Student: One phenylalanine stands out on this target, the type III secretion polymerization control protein VscH (YopR family) from a Vibrio species: an aromatic ring on a helix, with charged residues all around it. Here are the two chains I'm starting from.
Target: TAEVSRSAPKDTLTKVEEKLNAIKDWYALIKEAETVSKQSVLSSLKEVFSDPQTQKEALWYAFHQAKSAKGTDDAVPELLSVLKQELLGDFAGQLMAEPPTDRAALKAMLAQSFPLGAQKEQALWHCWAELKSLPEMTSTVDLVREELSFVIQKNAMVKNIMTHSHKLDLS
Starting binder: DDDDEDRSYEERLDDAFEDYYNSGSPAALRRFIRVVLRIHRARVNAASRLSAEALERAFDYLQDIFLRALQ

This is the structural model for those sequences.
């Protein structure tokens, strides 16, 4: 008789694959829809996924997939609008309410909400856009700009290294 | 290097790049490259346990899922 605890790593990977497939299926439905709107994305997201963390993961997946597609993808503005409302606006509000004192504090705040470098980059661009015109936020904007430069360069180098590694490893 | 396995992949990338970003030294750059390649190798190994379909669609997304699954 097989025991669940002894197969925990296998069960975890199976759950990850099932979640990814469910997210993929949801994205395919969004892409097949006659119209893609902020409201339709939100309502279908909440209908399909009951878990808020999975909703976040699905939204990021769809946004990055749509941005990475060759050619035109008219879903990108609508997905970005949902991201701004549901995730990015809350973070910008957090920076306004509790401004970080230095880059390390900003990094820690980012890591709490955005575990991936591409997510951090998008969040920082949003924060810069929202805060740059507020004179009382000048020091926070400087920190956002400094961390954005760091994250952009880090993300670009990671991609470059993996791209070169992929070329070499294809053989 | 094995002592770093308790930190997430993103934490390791961030720390290693910070060292290079601040110093510009070739040694710091080599350490960063090693971290990136170690993560790439780990992603490839973990992805072999998933369907080829999942691998094709979401390599960066799979990193997030695997980080959560391995915690």
């Amino acid at each position: 008789t097989a025991e669940v605890s002894r197969s925990a790593p296998k069960d975890t990977l199976t759950k990850v694959e099932e979640k990814l497939n469910a997210i993929k299926d949801w994205y395919a439905l969004i892409k097949e829809a006659e119209t893609v709107s902020k409201q339709s994305v939100l309502s279908s997201l909440k209908e399909v996924f009951s878990d808020p963390q999975t909703q976040k993961e699905a939204l990021w997946y769809a946004f990055h997939q749509a941005k990475s597609a060759k050619g035109t993808d008219d879903a990108v503005p609508e997905l970005l609008s949902v991201l701004k409302q549901e995730l990015l606006g809350d973070f910008a509000g957090q920076l306004m309410a509790e401004p970080p004192t230095d880059r390390a504090a900003l990094k820690a705040m980012l890591a709490q909400s955005f575990p991936l470098g591409a997510q951090k980059e998008q969040a920082l661009w949003h924060c810069w856009a929202e805060l740059k015109s507020l004179p009382e936020m000048t020091s926070t904007v400087d920190l956002v700009r400094e961390e954005l430069s760091f994250v952009i360069q880090k993300n670009a180098m990671v991609k470059n290294i993996m791209t070169h590694s992929h070329k070499l490893d294809l053989s | 290097d094995d002592d770093d396995e308790d930190r997430s992949y993103e934490e390791r990338l961030d720390d290693a790049f910070e060292d290079y970003y601040n110093s510009g030294s070739p040694a710091a750059l080599r350490r960063f490259i090693r971290v990136v390649l170690r993560i790439h190798r780990a992603r490839v190994n973990a992805a072999s346990r998933l369907s080829a379909e999942a691998l094709e669609r979401a390599f960066d997304y799979l990193q997030d899922i695997f980080l959560r699954a391995l915690q």

Tutor: That residue is F150 on the target, with target K107, E147 and K154 close by. In the starting design, D14, F17, E18 and Y21 from the binder's helix 1 all touch it. Helix 2 covers target residues from M157 to S165, while helix 4 and the loop before it face target L20 and Y61. Keep one thing in mind: the structures and every effect on binding we discuss are outputs of a structure prediction model, not laboratory measurements.

Student: Begin with the loop before helix 4. Would R to M at position 57 plus A to P at position 58 disrupt predicted binding to the target?

Tutor: No, the pair is predicted to enhance it. R57 made only slight contact with target Y61 and Q65, and A58 little with target L20. M57 now packs against target L20, K24 and Y61, and P58 against target Y61 and H64. The likely reason is added nonpolar surface, though the two substitutions can't be separated. Both are carried forward in the new running best.

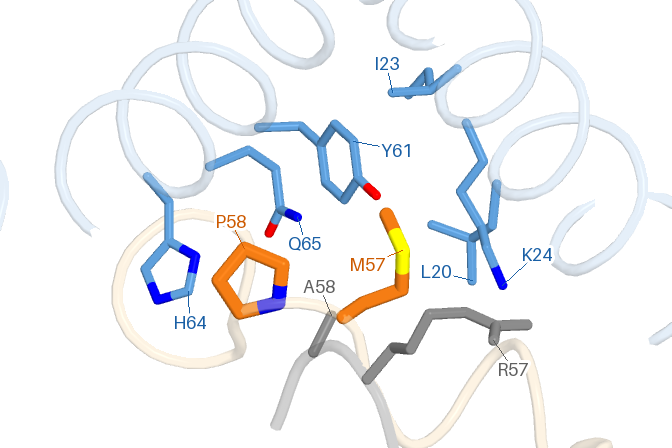
Old side chains are gray, new ones orange and target residues blue: R to M at 57 and A to P at 58, near target L20, K24, Y61 and H64. Dashes in these pictures mark polar contacts in a single prediction; the text follows the consensus of the predictions, so the two can differ.

Student: If we introduced D to Y at 14, A to I at 46, E to S at 53 and A to V at 54 together, should we expect the binder to improve?

Tutor: Yes, improvement is expected. On helix 1, D14 had salt bridges with target K107 and K154 but sat near E147, which is also negative. Y14 instead packs on K107, F150 and K154 and hydrogen-bonds to E147. On helix 2, I46 reaches target L13, which A46 did not. On helix 3, S53 keeps its backbone hydrogen bond to target K24 and adds one from its side chain, while V54 fills in against target E17 and L20. Relief from the E147 repulsion may help, but nothing here isolates one substitution. All four join the running best.

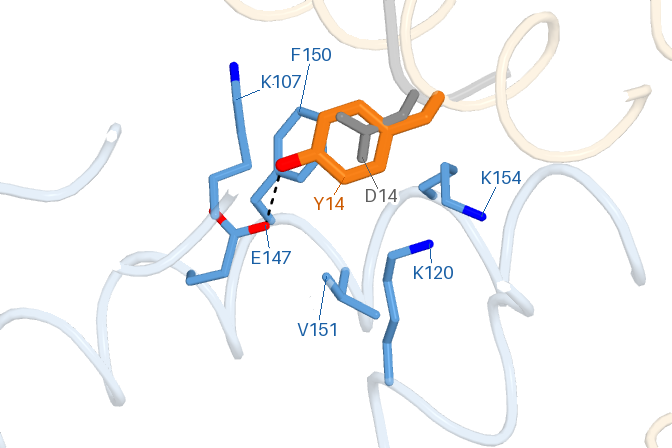
D to Y at position 14, with target K107, E147, F150 and K154.

Student: Does combining F to E at 17, S to T at 51, P to Q at 58 and R to Y at 68 reduce the binder's predicted affinity?

Tutor: Yes, the model predicts a large reduction. F17, on helix 1, packed on target F150, Q153, K154 and M157. S51 hydrogen-bonded to target E17, P58 covered target Y61 and H64, and R68 on helix 4 formed a salt bridge with target E57. The model can't settle on a reliable placement for this variant, so there are no new contacts to compare. Putting a charge where an aromatic ring met F150 and M157 is a plausible cause, but any of the four could contribute. The running best stays.

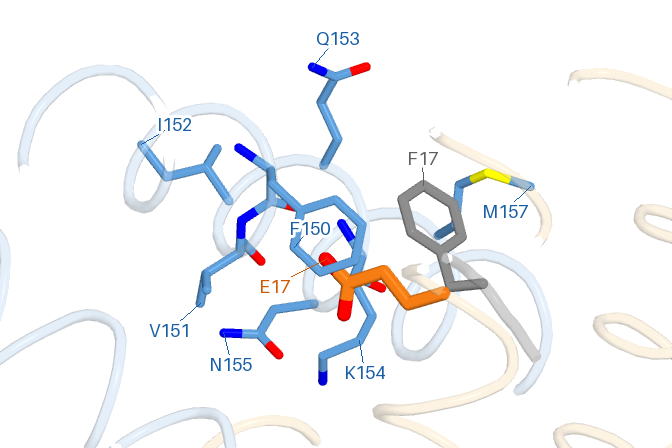
F to E at position 17, laid onto the earlier design's pose, near target F150, Q153, K154 and M157.

Student: What's the predicted verdict on E to D at 10, E to F at 18, F to Y at 59 and D to L at 60?

Tutor: Unfavorable: much weaker binding is predicted. On helix 1, D10 keeps the salt bridges to target K120 and K154 and the hydrogen bond to the G117 backbone, but loses packing on L116 and G117. F18 still touches target F150 but gives up E18's salt bridge with K107. On helix 4, Y59 loses target K159 and M162, and L60 loses A118. Lost packing plus a lost charge pair probably explains the drop, with no way to apportion it. The running best is unchanged.

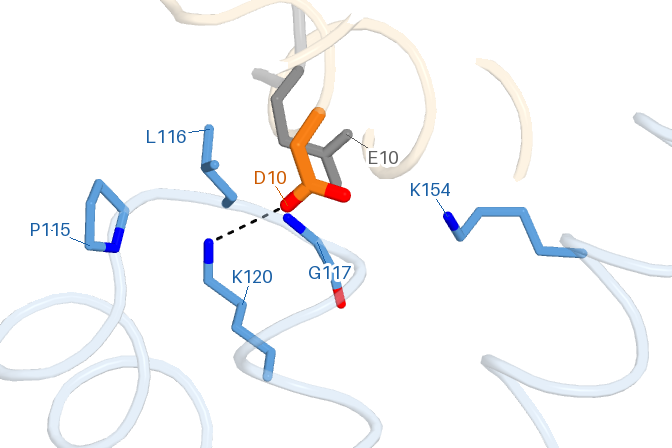
E to D at position 10, with target L116, G117, K120 and K154.

Student: Do E to K at 18, R to L at 38, D to Q at 64 and I to A at 65 improve predicted complementarity with the target?

Tutor: No, binding is predicted to be far worse. K18 still packs on target F150, but the salt bridge with K107 is gone, and two positive charges there probably repel. Position 38, on helix 2, has no steady contact before or after. On helix 4, Q64 holds on to target L116, while the smaller A65 keeps L20 and loses E57. The charge reversal is a suspect, not a proven culprit. None of these is kept.

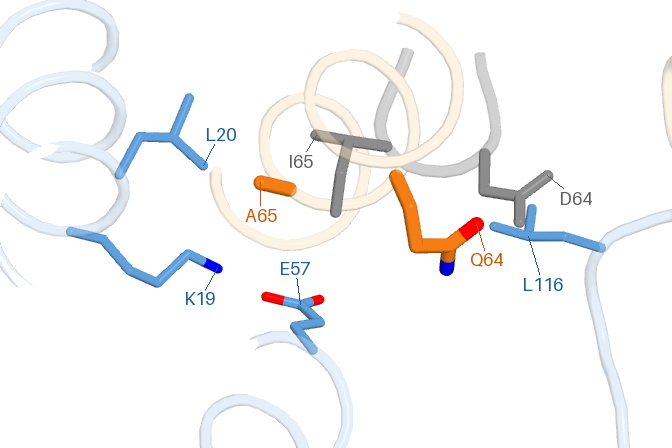
D to Q at 64 and I to A at 65, the old binder laid onto the new pose, near target L20, E57 and L116.

Student: Would L to K at position 50 and Y to N at position 61 disrupt predicted binding?

Tutor: Yes, it is predicted to be disrupted, and the pose shifts. In the loop after helix 2, L50 packed on target E17; K50 makes only slight contact there and with target K10. On helix 4, Y61 packed on target L20, E57, W60, Y61 and H64, and its side chain hydrogen-bonded to the E57 backbone. N61 keeps only H64. Losing the large ring is a likely factor, though the change at 50 muddies the case. The running best keeps L50 and Y61.

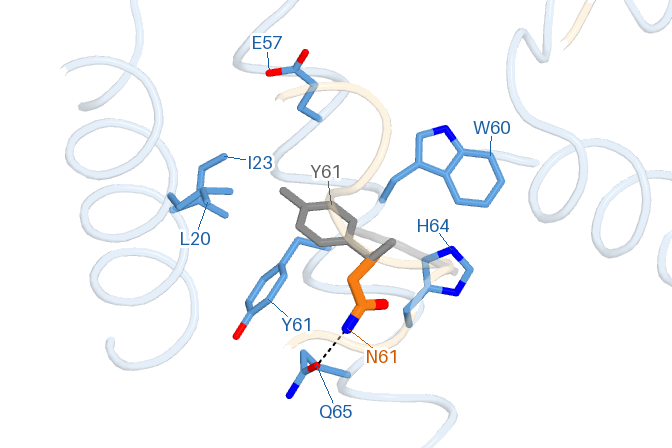
Y to N at position 61, with target L20, E57, W60, Y61 and H64.

Student: If we introduced E to I at 10, A to Q at 42, V to A at 54 and F to R at 59, should we expect improvement?

Tutor: No, expect a steep decline. I10 still packs on target L116 but cannot replace E10's salt bridges with K120 and K154 or its hydrogen bond to the G117 backbone. Q42, on helix 2, gains contact with target R6. A54 has only a faint touch on target L20, and R59 is reduced to slight contact with K159 and M162. The lost charge pairing at 10 probably hurts, alongside the weaker packing elsewhere. The running best stands.

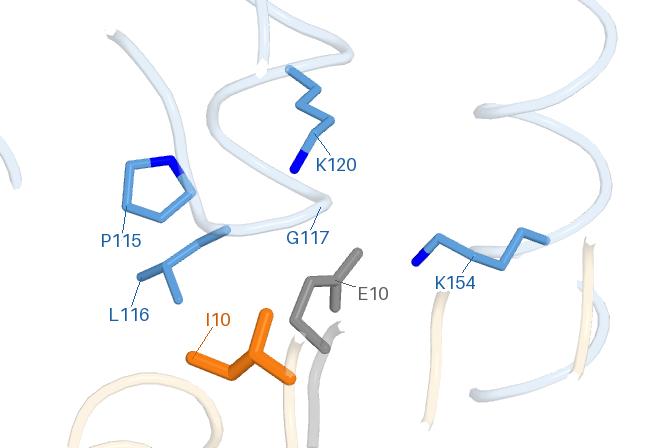
E to I at position 10, near target L116, G117, K120 and K154.

Student: Does L to H at 29 with Y to A at 61 reduce the binder's predicted affinity?

Tutor: Yes, a reduction is predicted. On helix 2, L29 only grazed target M157, and H29 packs on it more fully. A61, however, keeps just target Y61 from the whole set Y61 covered, and has no side-chain hydrogen bond to the E57 backbone. The gain at 29 evidently doesn't offset the rest, and the small side chain at 61 is the likelier weakness. Neither substitution is retained.

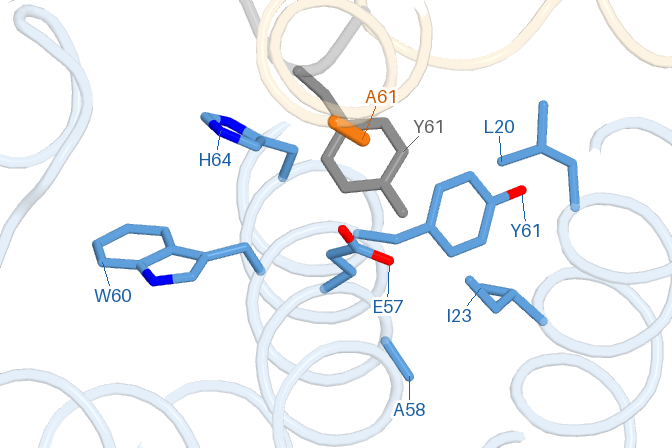
Y to A at position 61, with target L20, E57, W60, Y61 and H64.

Student: What's the predicted verdict on F to M at 32 and M to V at 57?

Tutor: Unfavorable: weaker binding is predicted. F32, on helix 2, packed on target M157, V158 and I161; M32 only brushes all three. In the loop, V57 loses M57's contacts with target L20, K24 and Y61 entirely. V is shorter than M, which may explain the lost reach. Both sites lose contact, so the blame is shared. The running best remains.

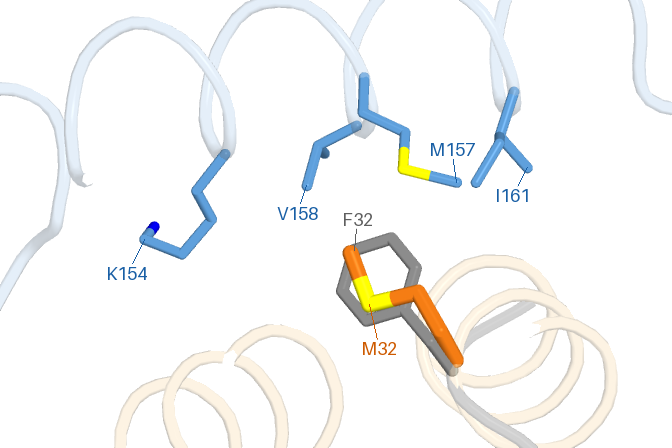
F to M at position 32, near target M157, V158 and I161.

Student: Does A to L at position 69 improve predicted complementarity?

Tutor: Yes, binding is predicted to improve. Near the end of helix 4, A69 only grazed target V16, and L69 packs firmly on it. This substitution is tested alone, so the predicted gain belongs to it, probably through the larger nonpolar side chain. L69 enters the new running best.

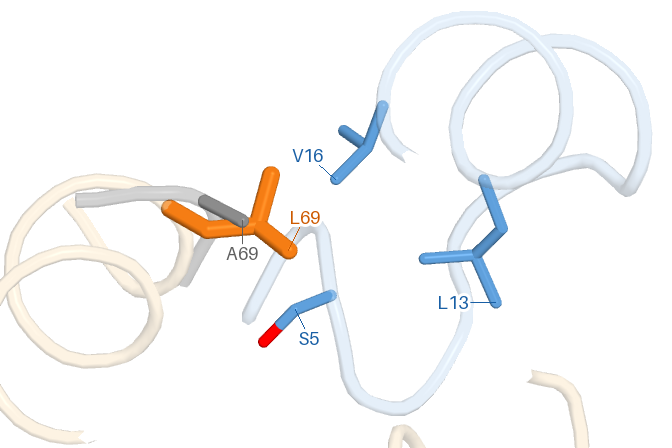
A to L at position 69, with target S5, L13 and V16.

Student: Would E to W at 18 and Y to F at 61 disrupt predicted binding?

Tutor: Yes, severe disruption is predicted, with a shifted pose. W18 has no steady target contact, so both the salt bridge to K107 and the packing on F150 disappear. F61 keeps only target L20. It is still aromatic, but without the hydroxyl it cannot make Y61's side-chain hydrogen bond to the E57 backbone. That may matter, though the pose shift and W18 prevent a clean reading. The running best is untouched.

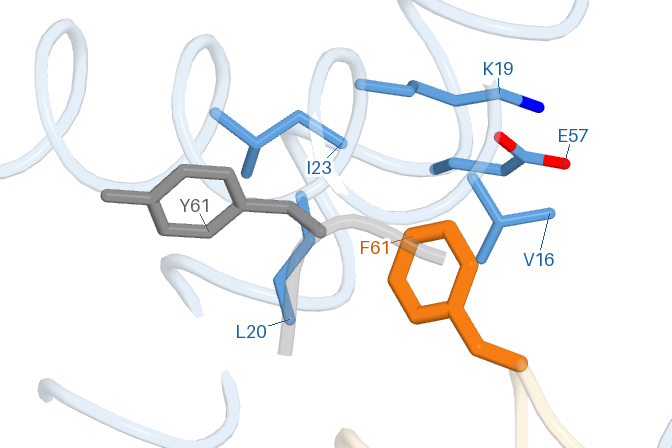
Y to F at position 61, the old binder laid onto the new pose, near target V16, L20 and E57.

Student: If we introduced E to F at 10 and Y to I at 61, should we expect the binder to improve?

Tutor: No, a large decline is expected. F10 keeps target L116 but loses the salt bridge with K154 and the hydrogen bond to the G117 backbone. I61 keeps target W60 and Y61 but loses L20, E57, H64 and the hydrogen bond. Both sites swap polar contacts for purely nonpolar ones, a probable reason for the drop. E10 and Y61 stay in the running best.

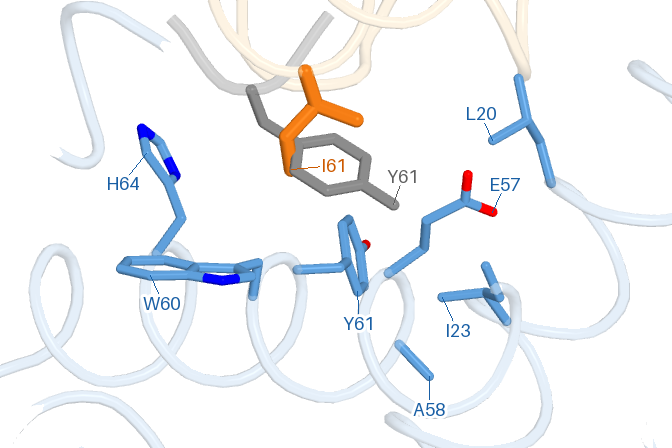
Y to I at position 61, with target L20, E57, W60, Y61 and H64.

Student: Does F to H at 17 with F to R at 59 reduce predicted affinity?

Tutor: Yes, it is predicted to fall. H17 still packs on target F150, Q153 and K154 and adds a hydrogen bond to Q153, but loses M157. R59 drops target M162 and only skims K159, where like charges may repel. The new hydrogen bond doesn't rescue the pair. Neither change is carried forward.

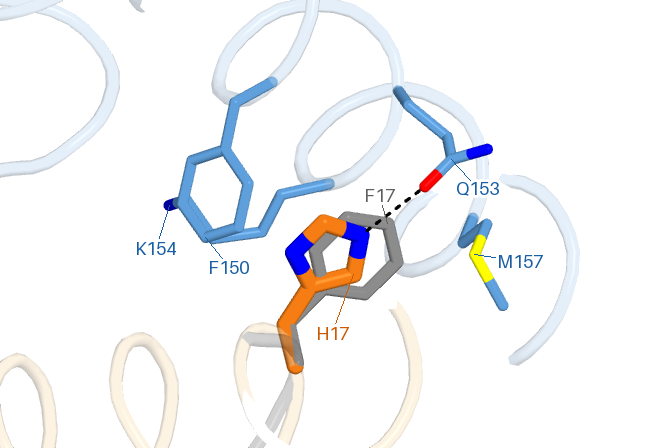
F to H at position 17, near target F150, Q153, K154 and M157.

Student: What's the predicted verdict on Y to D at position 14, alone?

Tutor: Indifferent: no real change is predicted. D14 forms salt bridges with target K107, K120 and K154 and still packs on F150, but sits near the like-charged E147. Y14 had packing and a hydrogen bond to E147 instead. The two kinds of contact seem to balance. The running best keeps Y14.

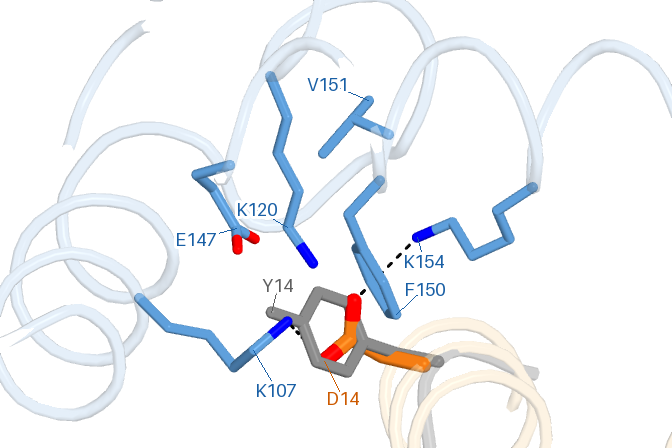
Y to D at position 14, with target K107, K120, E147, F150 and K154.

Student: Does Y to H at position 14 improve predicted complementarity?

Tutor: No, binding is predicted to be essentially unchanged. H14 keeps target F150 but loses steady contact with K107, E147 and K154. The contacts alone would suggest a loss, so they don't explain this result. Y14 stays.

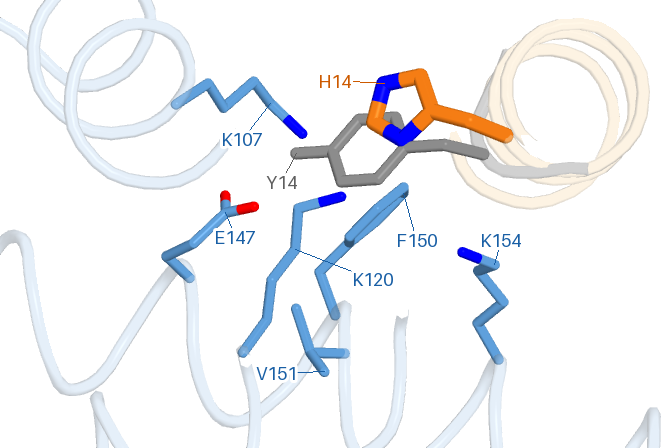
Y to H at position 14, with target K107, E147, F150 and K154.

Student: Would E to D at position 5 disrupt predicted binding?

Tutor: No, it looks undisturbed in the prediction. Position 5 lies in the loop before helix 1 and has no steady target contact with either residue. The charge is also the same, so a neutral result is unsurprising. The running best keeps E5.

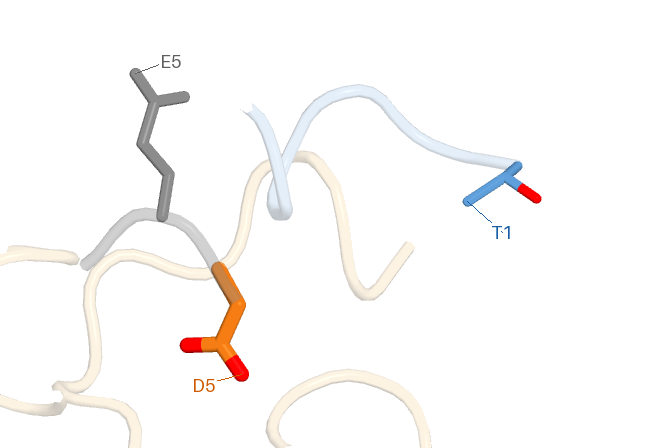
E to D at position 5, with target T1.

Student: If we introduced F to I at 17 and M to A at 57, should we expect improvement?

Tutor: No, expect a large decline. I17 keeps target F150, K154 and M157 but loses Q153; A57 keeps L20 and Y61 but loses K24. Less side-chain bulk at both sites may contribute, yet so many contacts survive that they don't fully account for the size of the drop. The running best does not change.

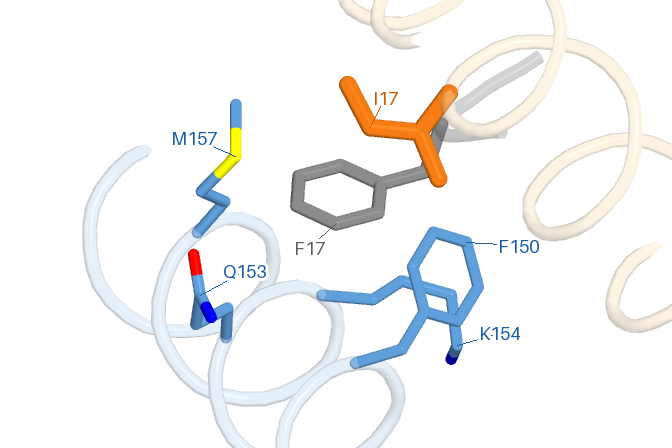
F to I at position 17, near target F150, Q153, K154 and M157.

Student: Which design does that leave on top?

Tutor: The one carrying M57, P58, Y14, I46, S53, V54 and L69, predicted to bind far better than the starting design.
Final binder: DDDDEDRSYEERLYDAFEDYYNSGSPAALRRFIRVVLRIHRARVNIASRLSASVLEMPFDYLQDIFLRLLQ

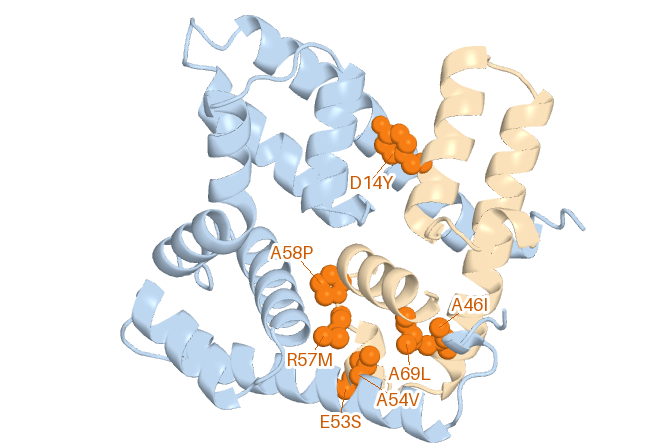
The whole final complex, with the target pale blue, the binder pale orange and side chains that differ from the start as orange spheres.

Student: So what does this target want from a binder?

Tutor: The predictions favor a large aromatic at 17, against target F150 and M157. E, H and I there all came with losses, though always alongside other substitutions. They also favor E at 10, near target K120, K154 and the G117 backbone, and E at 18, facing K107. Every replacement tried at those two sites sat in a much weaker predicted variant, again never alone.

On the other side, Y at 61 pairs a broad ring with a hydrogen bond to the target's E57 backbone; N, A, F and I all appeared in losing combinations. M at 57 and F at 59 look worth keeping for their nonpolar reach, with the same caution. The clearest single lesson is L at 69, which fills space beside target V16.

Position 14 is forgiving: Y, D and H are predicted to be about equal, so it may not have driven the gain when Y14 arrived. Position 5 appears free to vary between E and D.

What to avoid, as the predictions have it: positive charge facing target K107 or K159, trimmed side chains at 17, 57 and 61, and giving up the acid at 10 for a purely nonpolar group. Whether any of these designs truly binds remains unknown until someone tests it.